# Designing a minibinder for a Thermofilum polyprenyl synthetase family protein

Target, a polyprenyl synthetase family protein from Thermofilum: MSIYHVRAPPAYAGDTNINIPDSAEGGEAMLGSEPCILDELARLRSKLASYISSSLKSLFSGFSDEIWYMLHGGKMLRGAITLFVAEKFGCRDADALPIAFAVELMHASSLVYDDISDGAEIRRGRPSYWKKYGLDEAVVAPHVAMSTAISLIARHGGVEAVQESMAAWRMAAEGQLWDVRAKKGLEVREPYRRVAALKTGAVFAAACTLPLYPVGRHDVLTSAREFGLSLGTAYQVLDDIVDLARGMSDSGSSLILLRESGGDFLGYGLSLLKEELSKLRAQSSKMSGGFWELSVETLKVFASDAGGDIEERVRELLHEL

Starting binder: MSERERAYERVLDELMEALEESDDDEEREKIKKAFFELEFAKDNRLDFTEEEIREYVRSLFRR

Predicted starting complex, target first:
Amino acid sequence: MSIYHVRAPPAYAGDTNINIPDSAEGGEAMLGSEPCILDELARLRSKLASYISSSLKSLFSGFSDEIWYMLHGGKMLRGAITLFVAEKFGCRDADALPIAFAVELMHASSLVYDDISDGAEIRRGRPSYWKKYGLDEAVVAPHVAMSTAISLIARHGGVEAVQESMAAWRMAAEGQLWDVRAKKGLEVREPYRRVAALKTGAVFAAACTLPLYPVGRHDVLTSAREFGLSLGTAYQVLDDIVDLARGMSDSGSSLILLRESGGDFLGYGLSLLKEELSKLRAQSSKMSGGFWELSVETLKVFASDAGGDIEERVRELLHEL
Amino acid sequence: MSERERAYERVLDELMEALEESDDDEEREKIKKAFFELEFAKDNRLDFTEEEIREYVRSLFRR
Repeated sequence: MSIYHVRAPPAYAGDTNINIPDSAEGGEAMLGSEPCILDELARLRSKLASYISSSLKSLFSGFSDEIWYMLHGGKMLRGAITLFVAEKFGCRDADALPIAFAVELMHASSLVYDDISDGAEIRRGRPSYWKKYGLDEAVVAPHVAMSTAISLIARHGGVEAVQESMAAWRMAAEGQLWDVRAKKGLEVREPYRRVAALKTGAVFAAACTLPLYPVGRHDVLTSAREFGLSLGTAYQVLDDIVDLARGMSDSGSSLILLRESGGDFLGYGLSLLKEELSKLRAQSSKMSGGFWELSVETLKVFASDAGGDIEERVRELLHEL
Repeated sequence: MSERERAYERVLDELMEALEESDDDEEREKIKKAFFELEFAKDNRLDFTEEEIREYVRSLFRR
């Protein structure tokens, strides 16, 4: 099946281009409504996607297609959050965009390894990286992405940003190791919330802290790290609840949640989510405006995608806070 | 799945196939860019018809 086996057209004059993916700038806001946090995130995602598209070939020369494949289909939420923090604290695009891309490279790399360890053949409706390129390439290619990410962080954020990001990468790897052990039926010596914080929270934390290094805003690093950690933990709780509700009880972190809950994964999971939301609210008050709204609206979008009883329960919880 | 979500997916599948078949660097970069932009539009539930999506893709290659 093929759509457009097009070559660059010989005539470039006069054509009007519909900007089909113009969601961030126009769709919801053009009709006189005030911009919302989701419109800002959509704008930031679009800005990041443009940077990535223009940067892949120069950064990855012989492997730009392979790195592109790791990234495609991603919502770029972590990188968009990085850019949101950057704008709030005055980090310029020249530093913020490469750092946000590095965060997305970290995330995409972790997903390649997750799919290997889970035996997942499909991701976002298409062959997973290891299914597309083979296991031999899949165990190597994330090193290309991660070494480039480290270089970008070093150049734009300096050595302390590298230390921050590598601590986050270690935590994510440790969380994934507990996930793998749970899936194998082995003992997990960490409570669920800790595994969720390691597995997912750590990279969200880095997404929030890394743009602060170019501008030297060390005064908010602790609050930004805790904000990102709790946001990512909340996302992982929701993801595991959704997986369990859909009968997918064989993923590692969802198995830990199920066991720890004694079978009431929804009630227990919502109680954990409530605790993380309380932390998010507390840390948001120590940062610039808009961070609480960011938390609420992004979690609402996640809940909306899940639908059904989960969406209703999450919206009710968010309303109470 | 909504019909619009399926329309996005049909065009995205065709772009992926075209990318795998292309050996022209400039063409491949346009396909990758179009893919990212359509994924973004799909994820933000932008209300484009399948014909509008396809016209956008065609317009990238007329330049």

All structures and outcomes here are computed predictions, not experimental measurements.

## The binder's tail and second helix

The first mutant was Arg63→Glu, and the predicted call was little difference. The binder's last residue had only grazed target Asn17, and glutamate found no stable partner. The pose shifted, but charge apparently mattered little this far out. The starting design remained the running best.

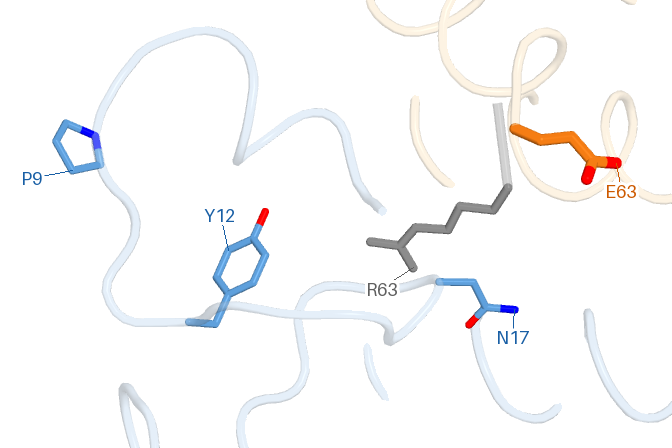
Arg63→Glu near target Pro9, Tyr12 and Asn17, with the old side chain gray, the new one orange and target residues blue. Here and below, any dashes link polar atoms that lie close in one sampled model; a bond that most other predictions lack is treated as absent in the text.

The Arg28→Phe plus Phe40→Leu mutant was expected to bind less tightly than the running best. In helix 2, Arg28 had formed a salt bridge with target Asp65, while Phe40 lay against target Ala42, Arg45 and Ser46. Phenylalanine could not supply that bridge, but the mutant gave no reliable pose and the two effects could not be separated. Neither change was kept.

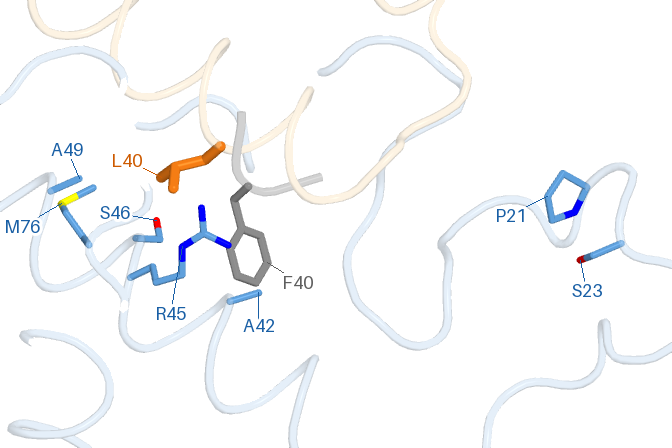
Phe40→Leu beside target Ala42, Arg45 and Ser46.

## Around target Trp68 and His72

With Phe35→Leu, the running best was predicted to remain the better binder by far. This helix 2 ring had rested against target Trp68, His72 and Arg126, and with leucine the complex could not be modelled confidently. Those flat side chains probably favored an aromatic neighbor.

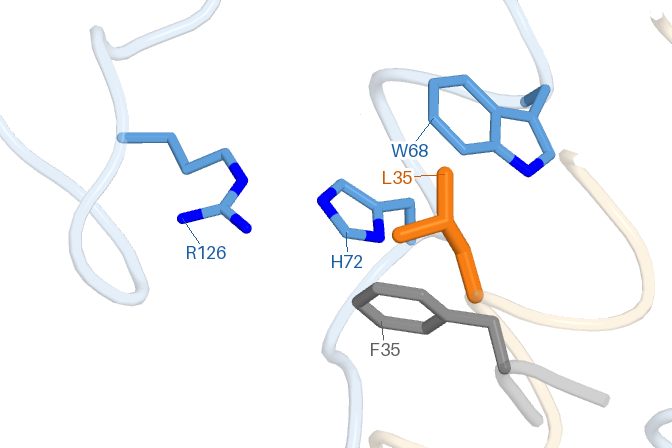
Phe35→Leu among target Trp68, His72 and Arg126.

Phe35→Tyr counted as a predicted upgrade to binding and became the running best. Tyrosine preserved the ring's packing and added a hydrogen bond to target Arg126, a plausible source of the gain. As the pose adjusted, binder Met16 also reached that arginine, while binder Glu9 lost its salt bridge to it.

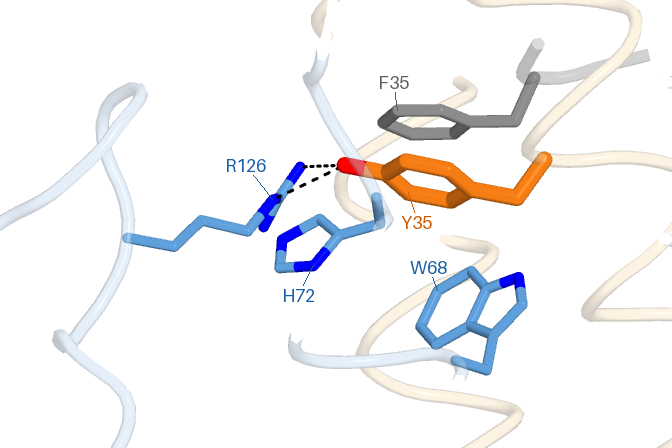
Phe35→Tyr with target Trp68, His72 and Arg126.

The Asp13→Glu plus Phe36→Pro mutant's modelled binding fell far short of the running best. Asp13, in helix 1, had paired with target Arg126, and Phe36 had nestled among target Ile52, Trp68, Leu71, His72 and Met76. No trustworthy pose emerged, and both changes were dropped. Glutamate conserved the charge, so helix-breaking proline was the likelier, though unproven, culprit.

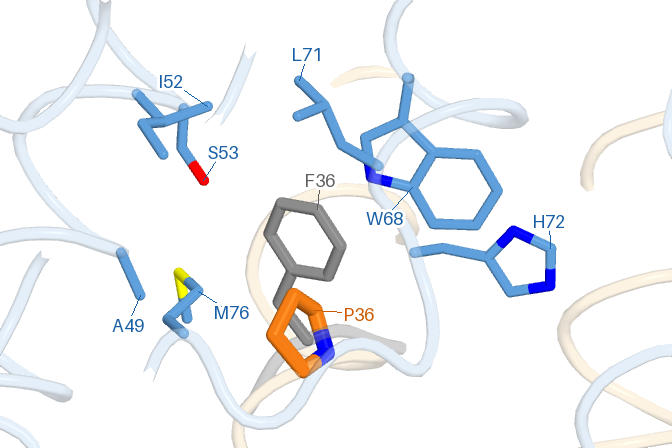
Phe36→Pro facing target Ile52, Trp68, Leu71, His72 and Met76.

## The far end of helix 2

For Leu38→Val, predicted affinity roughly matched the running best, which stayed in place. Leucine had leaned on target Ile3, which the shorter valine only brushed, and binder Asn44 lost a hydrogen bond to target Arg45. Neither contact seemed essential.

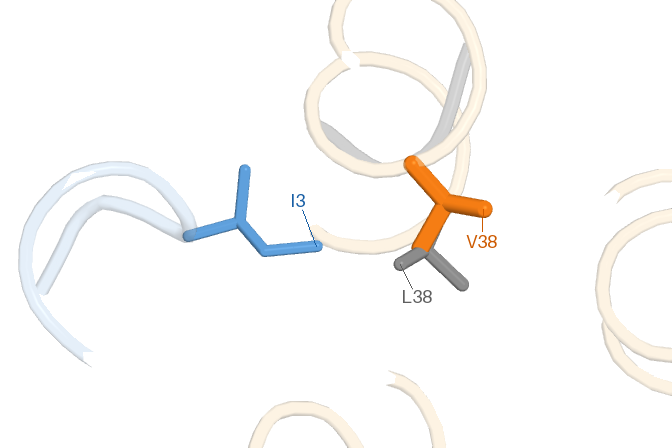
Leu38→Val next to target Ile3.

Next came Phe40→Leu alone, and the predicted call was better, making it the running best. Phenylalanine had touched target Arg45 and Ser46; leucine kept only Arg45. The binder shifted and also gave up contacts with target Ile3 and Arg7, so the contacts did not explain the gain. The result did cast suspicion on Arg28→Phe in the earlier pair, although that mutant still had Phe35.

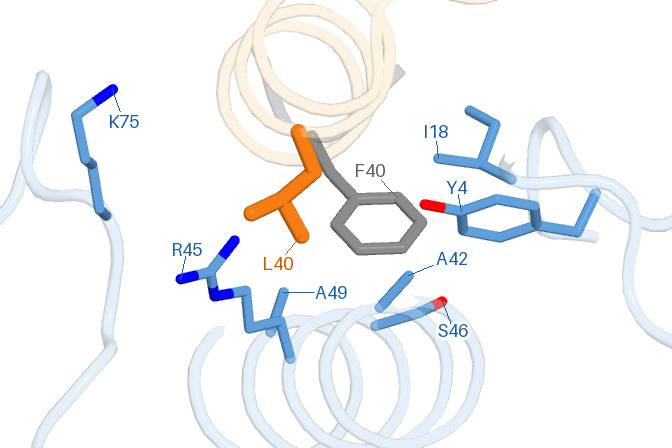
Phe40→Leu near target Arg45, Ser46 and Lys75.

## Beside target Asp65 and Lys57

The Arg28→Leu mutant was expected to bind far less tightly than the running best and was discarded. The salt bridge to target Asp65 vanished, leucine found no lasting contact, and the pose moved. Together with the phenylalanine mutant, this suggested that the position needed a positive charge rather than hydrophobic bulk.

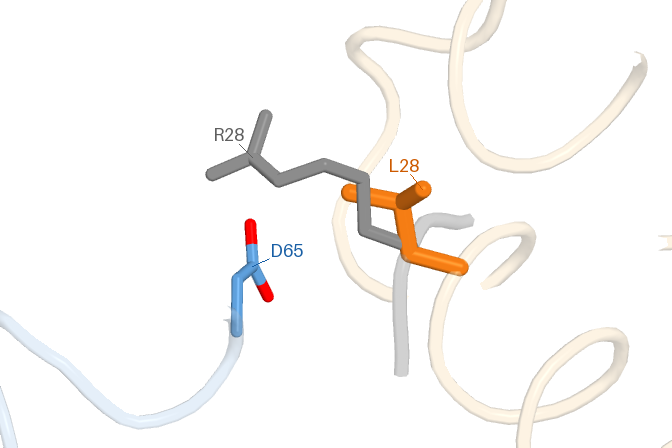
Arg28→Leu opposite target Asp65.

With Glu29→Ile, the running best was predicted to stay the better binder. This helix 2 glutamate had sat near the like charge of target Asp65, but also lay against target Lys57. Isoleucine merely skimmed target Ser53 and Ser54 in a shifted pose. Losing the lysine contact may have cost more than relieving the repulsion saved.

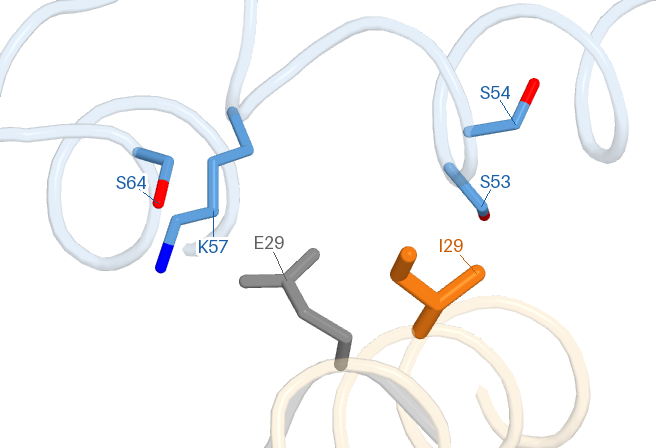
Glu29→Ile near target Ser53, Ser54 and Lys57.

## The Met76 patch, Arg45 and Arg7

Phe36→Leu plus Asn44→Asp amounted to a predicted upgrade to binding, and both entered the running best. Leu36 retained target Trp68, His72 and Met76 while releasing Ile52 and Leu71. At the end of helix 2, Asp44 kept asparagine's hydrogen bond to target Tyr4 and added a salt bridge to target Arg45. That charge pairing was a reasonable explanation, but neither change was tested alone.

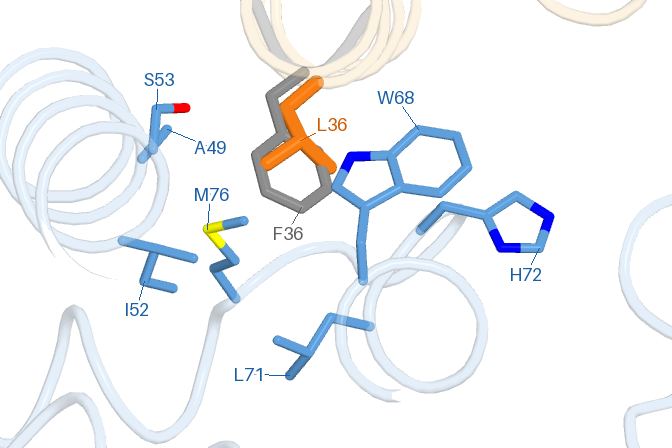
Phe36→Leu against target Trp68, His72 and Met76.

The Phe48→Trp mutant's predicted binding underperformed the running best, so phenylalanine stayed. From the loop after helix 2, it had packed against target Ile3 and Arg7. Tryptophan held no steady contact, and the shifted binder lost the contact between its Met16 and target Tyr69. The larger ring perhaps fitted poorly here.

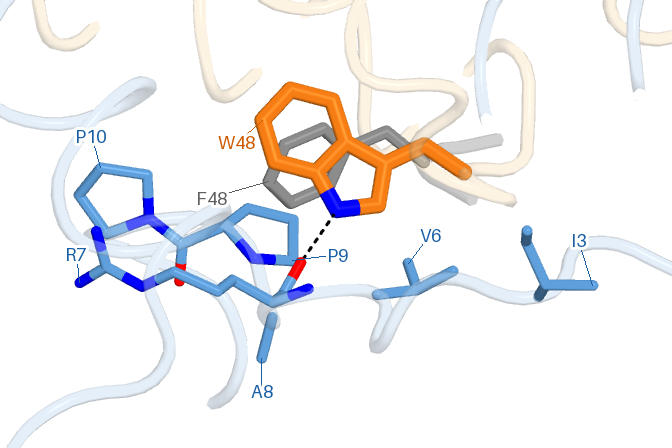
Phe48→Trp alongside target Ile3 and Arg7.

## Both sides of target Trp68

For Lys32→Val plus Tyr35→Asn, predicted affinity dropped far below the running best, and neither was retained. Lys32, in helix 2, had bridged to target Asp65 and made a backbone hydrogen bond with target Trp68. Valine lost both, packing instead against target Ser53, Leu56 and Trp68. Asn35 still touched Trp68 but lost target His72 and Arg126. Either change could have done the damage.

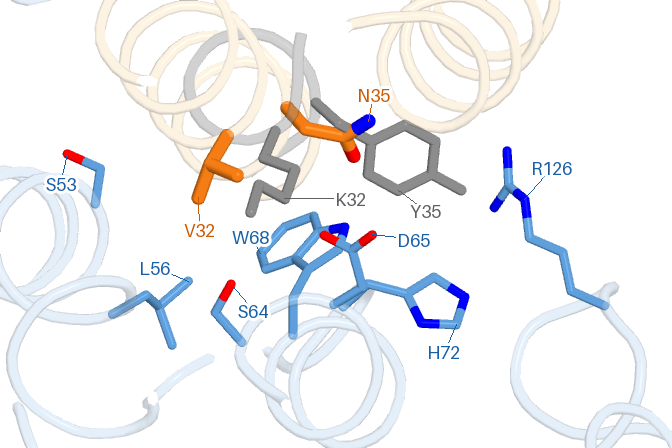
Lys32→Val and Tyr35→Asn around target Asp65, Trp68, His72 and Arg126.

For Lys32→Arg plus Tyr35→Asp, the predicted call was much worse, leaving the running best unchanged. Arg32 preserved the bridge to target Asp65, though not the backbone hydrogen bond, and Asp35 formed a bridge to target Arg126. Yet binder positions 35 and 36 both lost target His72. Given the earlier Phe35→Leu result, salt bridges probably could not replace the ring, although arginine may have contributed to the loss.

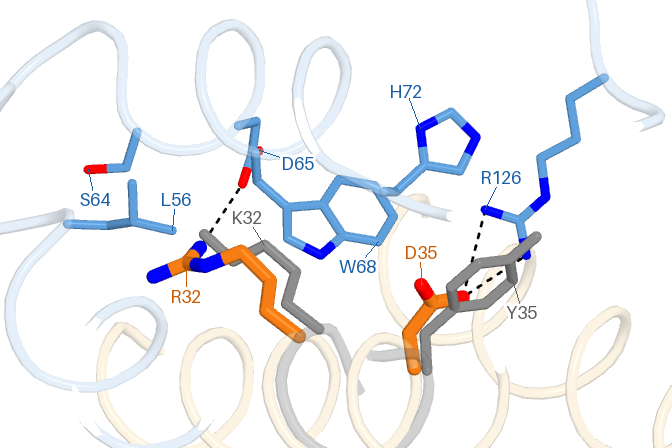
Lys32→Arg and Tyr35→Asp with target Asp65, Trp68, His72 and Arg126.

The Leu19→Trp plus Ala41→Leu mutant was expected to bind less tightly than the running best and was set aside. In helix 1, Leu19 had touched only target Trp68, whereas tryptophan also reached target Asp65, Tyr69 and Lys132. In helix 2, Leu41 lost alanine's backbone hydrogen bond to target Tyr4. The pose moved and binder Leu36 left target Trp68 and His72, so added bulk at either site may have disturbed the central packing.

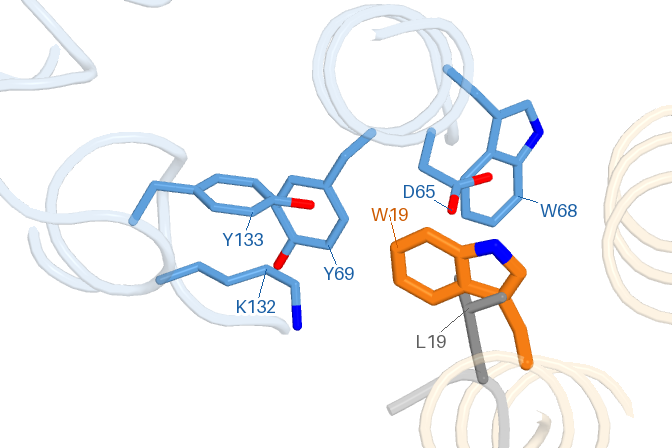
Leu19→Trp among target Asp65, Trp68, Tyr69 and Lys132.

## Along the target helix bearing Ser50 and Ile52

With Glu37→His plus Leu60→Ile, the running best was predicted to be outperformed, and both changes were carried forward. Glu37, in helix 2, had hydrogen-bonded to target Ser2. In the new pose, histidine lay against target Ser46, Ala49 and Ser50, hydrogen-bonding to Ser50. Position 60, in helix 3, went from grazing target Met1 to having no stable partner. A polar ring suiting these small side chains was the likelier explanation, though it was never isolated.

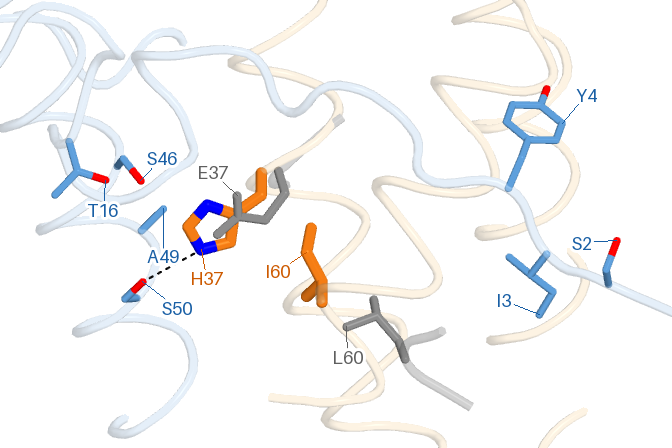
Glu37→His and Leu60→Ile with target Ser2, Ser46, Ala49 and Ser50.

Leu36→Trp was a large predicted downgrade to binding and was not kept. Tryptophan held on to target Trp68 and Met76 and reached Ala49, Ile52 and Leu71, but lost His72. The pose shifted, taking binder Leu40 away from target Lys75. A site that had accommodated phenylalanine and leucine was probably too tight for tryptophan.

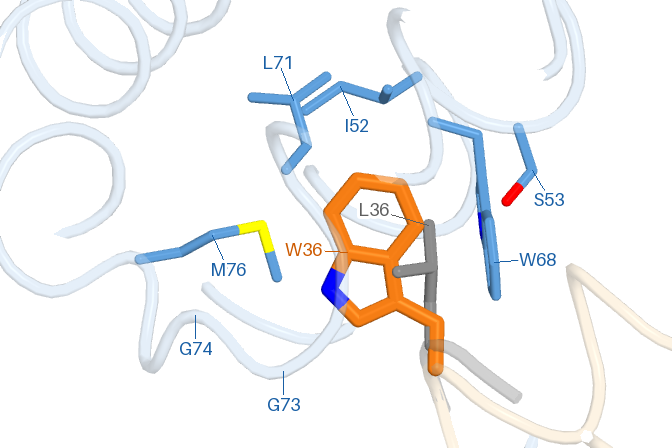
Leu36→Trp among target Ile52, Trp68, Leu71 and Met76.

## What this target wants

The best design overall carried Phe35→Tyr, Phe36→Leu, Glu37→His, Phe40→Leu, Asn44→Asp and Leu60→Ile. It had a confidently modelled interface and was predicted to bind far better than the start.

Final binder: MSERERAYERVLDELMEALEESDDDEEREKIKKAYLHLELAKDDRLDFTEEEIREYVRSIFRR

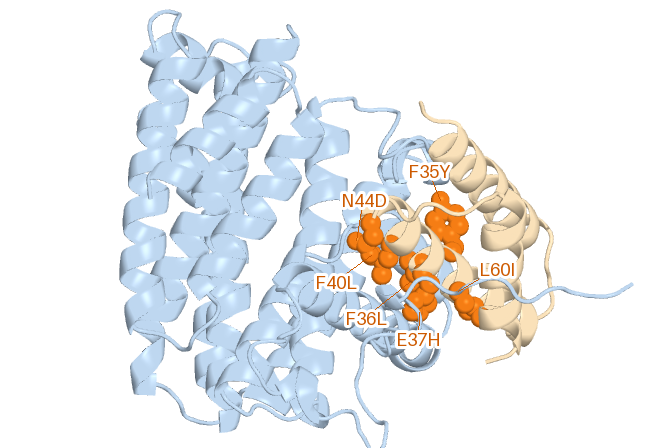
The whole final complex, with the target pale blue, the binder pale orange and side chains that differ from the start as orange spheres.

The predictions favored a core built around target Trp68 and His72. That meant an aromatic ring at binder position 35, preferably tyrosine to hydrogen-bond with target Arg126, and a moderately sized hydrophobic residue at 36. Binder Met16 and Leu19 completed the packing on Trp68.

Around that core, they favored binder Arg28 and Lys32 facing target Asp65, Glu29 by target Lys57, Leu40 against target Arg45, and Phe48 against target Arg7. Binder His37 at target Ser50 and Asp44 at target Arg45 also looked useful, though each arrived with another change. Binder positions 38 and 63 tolerated the replacements tried.

The changes to avoid, on these predictions, were removing the ring at 35, making 28 or 29 hydrophobic, and putting tryptophan at 36 or 48. Proline at 36 and extra bulk at 19 or 41 were also suspect. Touching more target residues was no guarantee of better predicted binding, especially when the binder lost contact with target His72.